The target is an EthD family reductase from Pseudonocardia.

Target sequence: MYLLTATYAHPDDPERFLAHFRDVHSPIVRRFPGLRHLSWSRCETADGTPPPDHLIARVGFADRESALAALASPAGKEAVDDLALFAGAGVRIDLGEEVVEL

Starting nanobody, numbered sequentially along the chain: QVQLVESGGGLVRPGGSLRLSCAASGSDSDVLIMGWYRQAPGKQRELVARIFLDFLATYADSVKGRFTISRDNAKNAVYLQMNSLKPEDTAVYYCNAKLSSNLKVDYWGQGTQVTVSS

All structures and effects on binding described here were computed from predicted interfaces, not measured.

## Step 1: Phe52→Leu and Ser101→Asn

In the binder's CDR2, Phe52 rested against Val80 on a target helix, while Ser101 in CDR3 only grazed the target's Ala89 and Gly90. Replacing both was predicted to destabilize the complex severely. No reliable binding pose emerged, so the effects of the two substitutions could not be separated. The starting design remained the current lead.

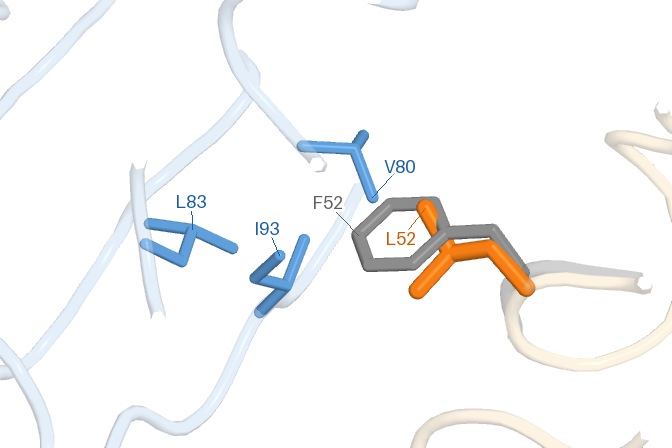
Phe52→Leu near Val80, Leu83 and Ile93, with the old side chain in gray, the new one in orange and target residues in blue. Each close-up shows one of several predicted models, with close polar atoms joined by dashes; a bond that most other predictions lack is treated as absent in the text.

## Step 2: Thr58→Asp

Thr58 in CDR2 lay against the target's helical Lys77. With aspartate there, predicted affinity was higher, and the variant became the current lead. Asp58 kept the contact and added a salt bridge to Lys77. Pairing the lysine's positive charge, which a neutral threonine cannot do, probably explained the gain.

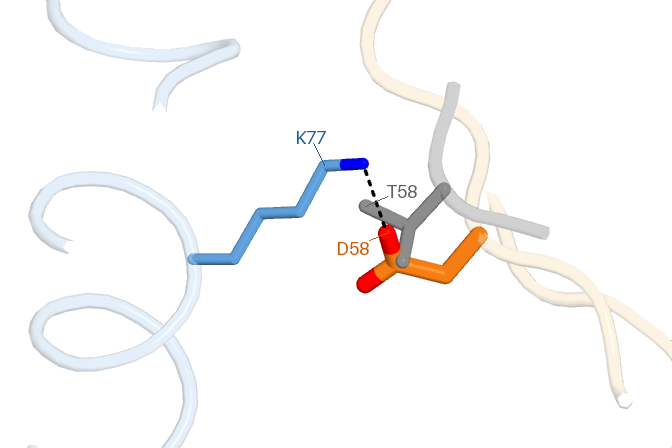
Thr58→Asp beside the target's Lys77.

## Step 3: Ser101→Arg and Val105→Pro

In CDR3, Ser101 brushed the target's Ala89 and Gly90, and Val105 had no consistent target contact. The pair of substitutions was expected to reduce affinity sharply and was dropped. Neither new residue gained a contact, but the binder's Lys104 lost its salt bridge to the target's Asp12 and instead hydrogen-bonded to the backbone of Ala84. Either the bulky arginine or the rigid proline may have reshaped the loop.

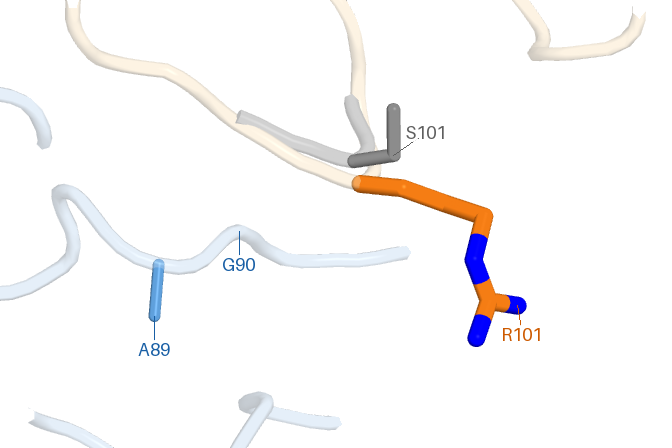
Ser101→Arg near the target's Ala89 and Gly90.

## Step 4: Leu56→Pro

Leu56 in CDR2 covered the target's helical Leu71 and Ala72. Proline left predicted affinity about the same, so the current lead stayed.

Pro56 merely skimmed the target's Lys77, and the pose shifted. The binder's Phe52 moved from Val80 and Ile93 onto Leu71 and Ala72, its Ile33 reached Val80, and its Ser100 lost a backbone hydrogen bond to Val91. The new hydrophobic contacts may have offset the losses.

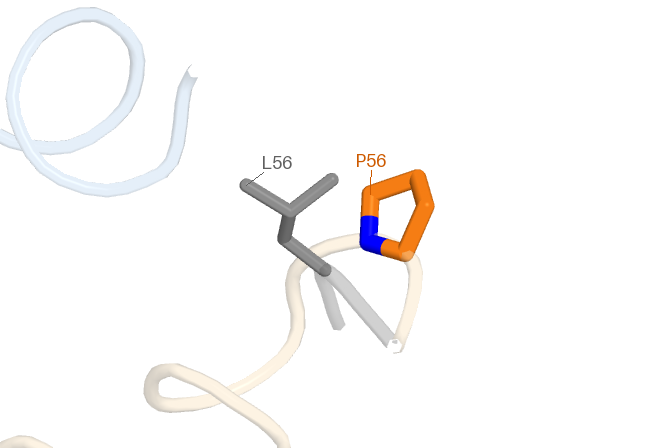
Leu56→Pro, with the old binder laid onto the new pose and no target residue close enough to draw.

## Step 5: Leu103→Thr and Lys104→Leu

In CDR3, Leu103 nestled against the target's Leu83, Ala87 and Gly88, and Lys104 touched Gly88 and formed a salt bridge with Asp12. Both made backbone hydrogen bonds to Gly88. Predicted affinity was far lower for the double variant, which had no dependable pose and was discarded. Shrinking a hydrophobic side chain while removing a charge pair plausibly loosened CDR3, though each substitution's share was unknown.

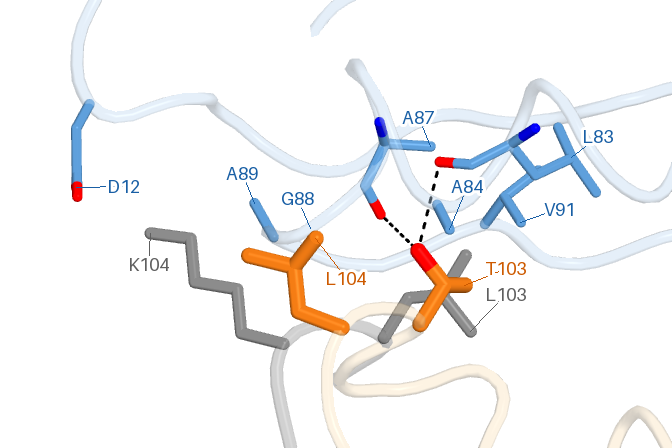
Leu103→Thr and Lys104→Leu, with target residues including Asp12, Leu83, Ala87 and Gly88.

## Step 6: Leu53→Phe

Leu53 in CDR2 contacted Ile93 on a target strand. Phenylalanine was predicted to destabilize the complex greatly and was not kept. The ring still met Ile93, but in CDR3, Leu103 lost the target's Ala87 and Gly88, and Lys104 lost its backbone hydrogen bond to Gly88. The larger side chain may have pushed the binder out of register with that target loop.

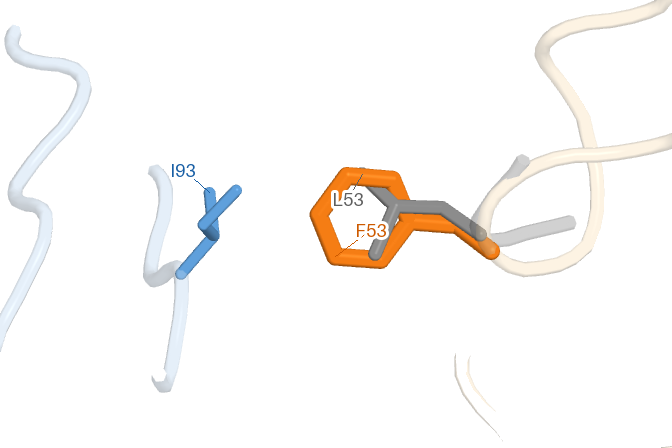
Leu53→Phe next to the target's Ile93.

## Step 7: Ser100→Glu

Ser100 in CDR3 made a backbone-to-backbone hydrogen bond with Val91 on a target strand. Glutamate was expected to reduce affinity, leaving the current lead in place. Glu100 preserved that bond and lay against the target's Arg92 without forming a salt bridge, while the binder's Lys104 lost its backbone bond to Gly88. A longer side chain perhaps fitted poorly where the two backbones came together.

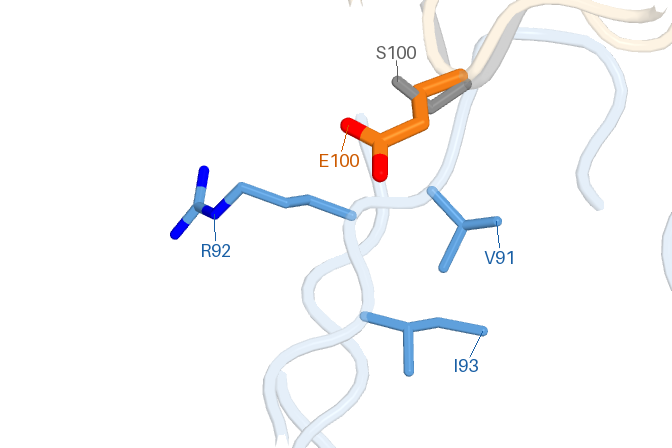
Ser100→Glu with the target's Val91, Arg92 and Ile93.

## Step 8: Ser100→Thr and Leu103→Met

The binder's Ser100 was backbone-bonded to the target's Val91, and its Leu103 sat against Leu83, Ala87 and Gly88, with a backbone bond to Gly88. Predicted affinity was lower after these substitutions, and neither was carried forward. The backbone bonds survived, but Met103 no longer touched Leu83. That lost packing, or threonine's extra methyl group near the strand, could have been responsible.

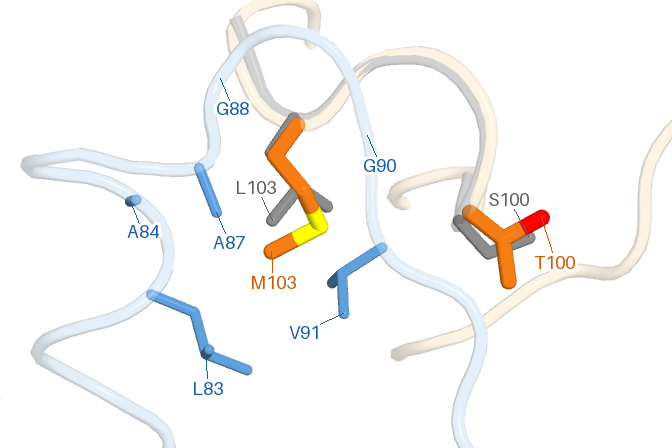
Ser100→Thr and Leu103→Met, with target residues including Leu83, Ala87, Gly88 and Val91.

## Step 9: Arg50→Asn

Arg50 in CDR2 formed a salt bridge with the target's helical Asp81. A large drop in predicted affinity followed the substitution, which was rejected. Asn50 made no lasting contact with the target. Short and neutral, it probably could neither reach Asp81 nor balance its charge.

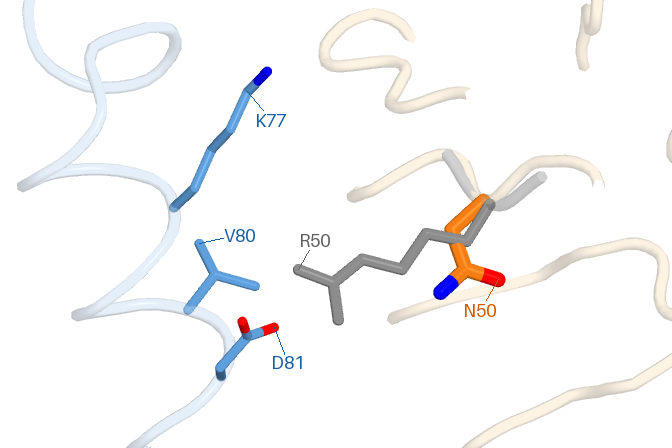
Arg50→Asn near the target's Lys77, Val80 and Asp81.

## Step 10: Arg50→Val and Asp58→Trp

The binder's Arg50 and Asp58 paired with the target's Asp81 and Lys77, respectively. Making both hydrophobic was predicted to destabilize the complex heavily, so the current lead was retained. The variant could not be placed with confidence. Loss of charge pairing along this helix was the likely cause, although the effect of tryptophan itself was not isolated.

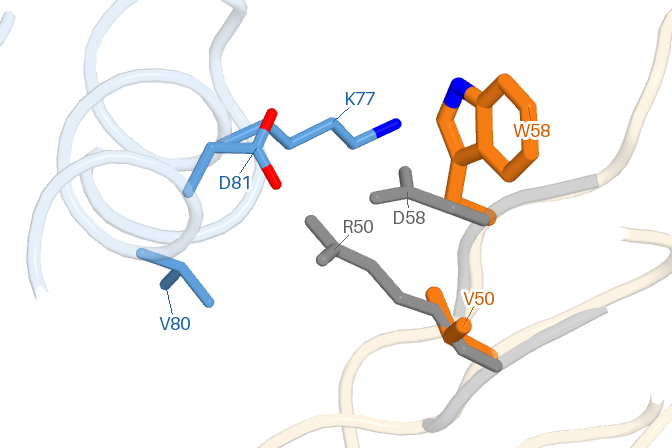
Arg50→Val and Asp58→Trp near the target's Lys77, Val80 and Asp81, with the variant laid onto the earlier design's pose.

## Step 11: Ser100→Ile

Ser100 in CDR3 held the target's Val91 through its backbone. Isoleucine was expected to reduce affinity greatly and was set aside. With no trustworthy pose, contacts offered no explanation. Still, glutamate and threonine had also appeared in variants with lower predicted affinity, suggesting that this position suited a small side chain.

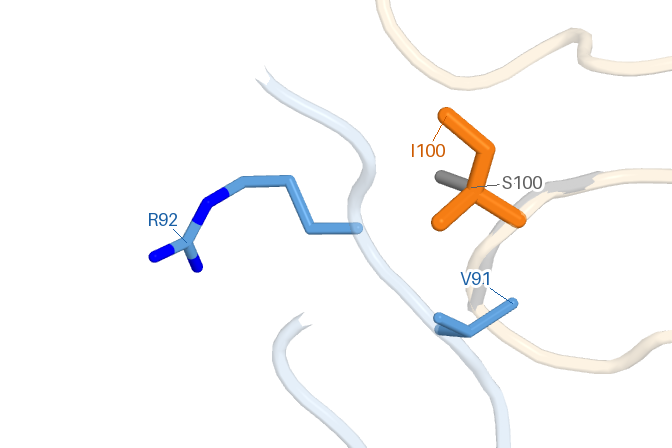
Ser100→Ile beside the target's Val91 and Arg92.

## Step 12: Phe52→Met and Leu56→Ile

In CDR2, Phe52 touched the target's Val80 and Ile93, and Leu56 touched Leu71 and Ala72. Together the substitutions were predicted to stabilize the complex, and both entered the current lead.

Met52 kept Val80 and traded Ile93 for Lys77, while Ile56 added Lys77 to the contacts leucine had made. The binder's Ile33 reached Val80 and its Leu53 gained Leu71 and Val80, although its Lys104 lost the backbone bond to Gly88. The pair seemed to seat the binder more fully on the target's helical surface, including the hydrocarbon part of Lys77, but neither could be credited alone.

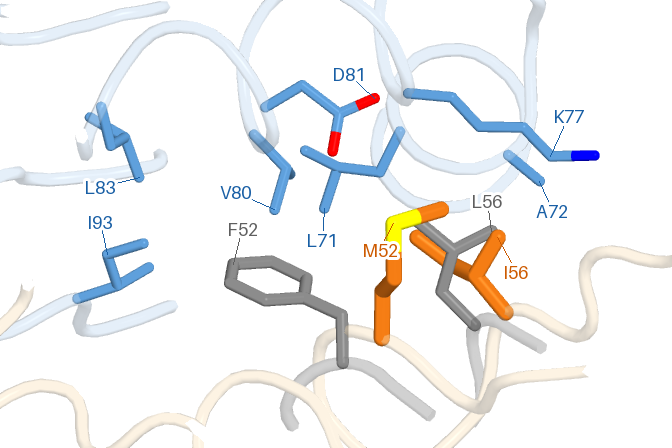
Phe52→Met and Leu56→Ile, with target residues including Leu71, Ala72, Lys77, Val80 and Ile93.

## Step 13: Ala57→Glu

Ala57 in CDR2 made only glancing contact with the target's Lys77. Glutamate was expected to enhance affinity and joined the current lead. Glu57 remained just as peripheral, so the contacts did not explain the gain. Extra negative charge in the vicinity of Lys77 may have helped at longer range.

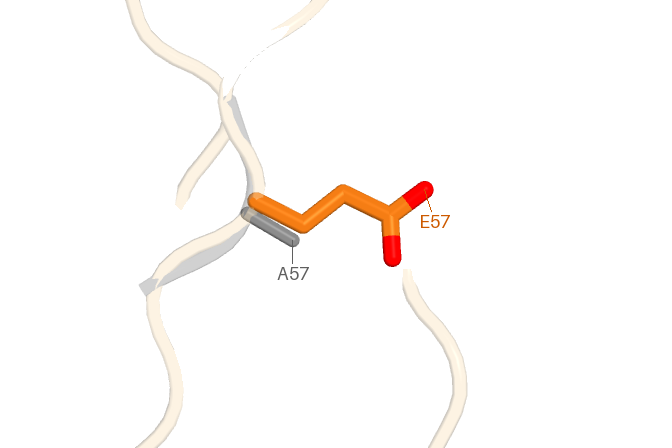
Ala57→Glu, with no target residue close enough to draw.

## Step 14: Leu103→Phe

Leu103 in CDR3 now fitted against the target's Leu83, Ala84, Ala87 and Gly88, where a helix gives way to a loop. Predicted affinity was much lower with phenylalanine, which was not adopted. Phe103 kept the backbone bond to Gly88 but lost Ala87, and Leu32 in CDR1 came away from the target's Val80. The site seemed to favor leucine's particular shape over hydrophobic bulk in general.

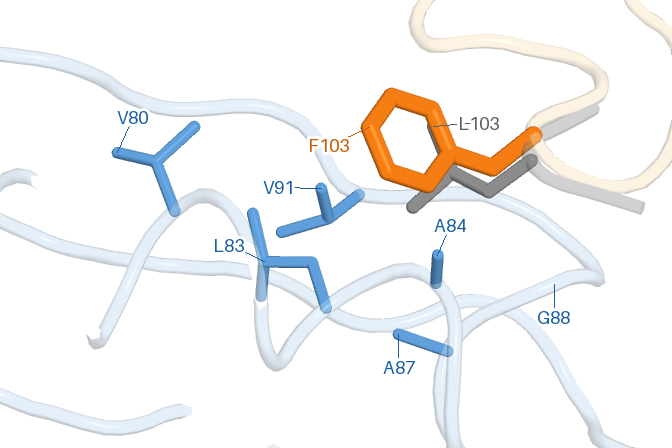
Leu103→Phe, with target residues including Leu83, Ala84, Ala87 and Gly88.

## Step 15: Arg50→Phe

The binder's Arg50 still formed its salt bridge with the target's Asp81. An aromatic ring in its place was predicted to destabilize the complex drastically, and arginine stayed. No convincing pose was found. Together with the asparagine result, this suggested that the position needed a positive charge for which size could not substitute.

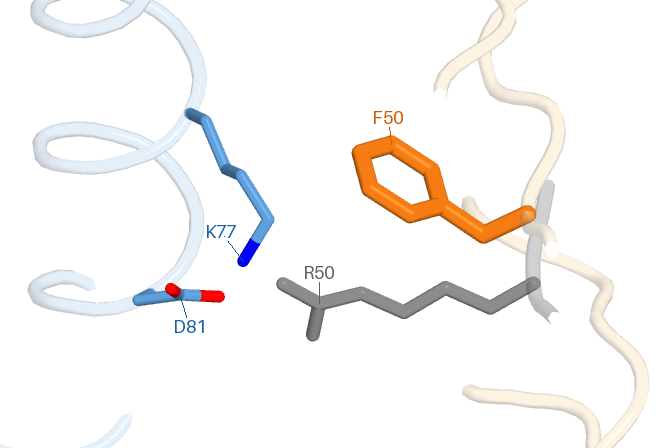
Arg50→Phe near the target's Lys77 and Asp81.

## Step 16: Leu32→Phe and Ser100→Ile

Leu32 in CDR1 leaned on the target's Val80, and Ser100 in CDR3 was backbone-bonded to Val91. The combination gave far lower predicted affinity and was abandoned.

Phe32 added contact with the target's Leu83, and Ile100 packed against Val91 while keeping the bond. However, the binder's Ile33 lost Val80 and its Leu103 lost Ala87. Ile100 had already fared poorly alone, making it the likelier cause and leaving the effect of Phe32 unresolved.

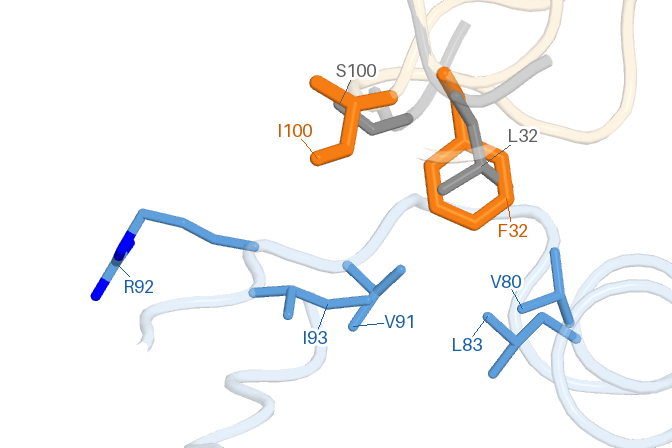
Leu32→Phe and Ser100→Ile with the target's Val80, Leu83, Val91, Arg92 and Ile93.

## Step 17: Asp58→Thr

Asp58 in CDR2 lay against the target's Lys77 and formed a salt bridge with it. Restoring the original threonine was expected to reduce affinity steeply, so aspartate was kept.

Thr58 had no stable target contact. The binder's Met52 also lost Lys77, and its Leu32 and Ile33 lost Val80, though its Leu53 regained Ile93. The salt bridge apparently helped hold the surrounding hydrophobic contacts in place.

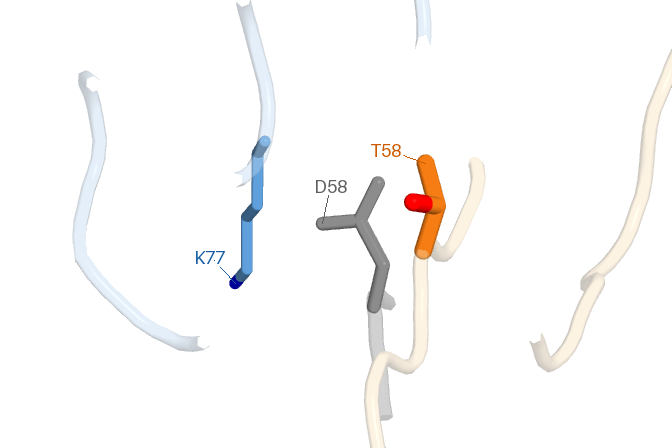
Asp58→Thr beside the target's Lys77.

## Step 18: Phe55→Ala

Phe55 in CDR2 spanned the target's helical Leu68 and Leu71. Predicted affinity was lower with alanine, and the current lead was unchanged. Ala55 no longer engaged the target. The binder's Leu32 and Leu53 lost Val80 and its Ile56 lost Lys77, while Leu53 picked up Ile93. A methyl group was probably too small to cover the two leucines and steady this edge of the interface.

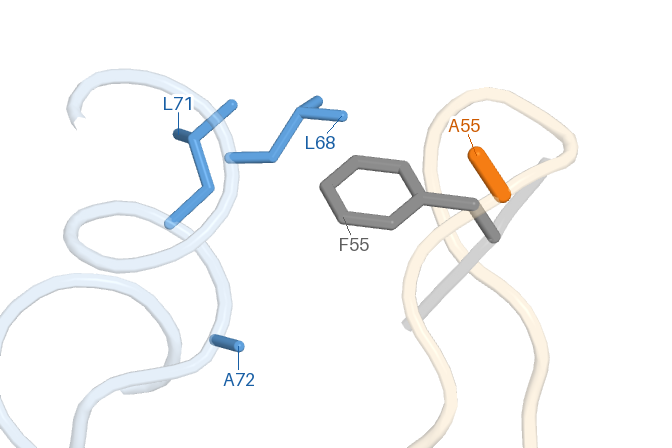
Phe55→Ala near the target's Leu68, Leu71 and Ala72.

## The final design

The best design came from step 13 and carried Phe52→Met, Leu56→Ile, Ala57→Glu and Thr58→Asp, all in CDR2. Its interface was modelled with confidence, and its predicted affinity was far higher than that of the starting nanobody.

Final sequence: QVQLVESGGGLVRPGGSLRLSCAASGSDSDVLIMGWYRQAPGKQRELVARIMLDFIEDYADSVKGRFTISRDNAKNAVYLQMNSLKPEDTAVYYCNAKLSSNLKVDYWGQGTQVTVSS

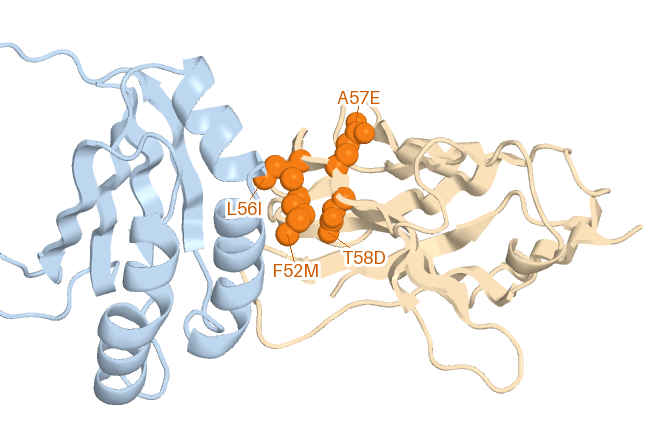
The final complex, with the target in pale blue, the binder in pale orange and the side chains that differ from the start as orange spheres.

## What the target wants from a binder

The predictions favored complementary charges along the target's helix: binder Arg50 opposite Asp81, and binder Asp58 opposite Lys77. A further acid at binder position 57 was also favored, without a clear contact to explain it.

Beside these charges, the target's Leu68, Leu71, Ala72 and Val80 called for well-fitted hydrophobic side chains. The preferred set was Leu53, a large residue such as Phe55, and the Met52 and Ile56 pair, with Leu32 and Ile33 of CDR1 also covering Val80.

In CDR3, the predictions favored a small serine at position 100, backbone-bonded to the target's Val91, and leucine at 103, against Leu83, Ala84, Ala87 and Gly88. The binder's Lys104 paired with Asp12, though it was never substituted alone.

The changes to avoid were removing the charge at binder position 50 or 58, placing phenylalanine at 53 or 103, enlarging 100 and trimming 55 to alanine. Substitutions at 101 and 105 also warranted caution, having appeared only in pairs with much lower predicted affinity.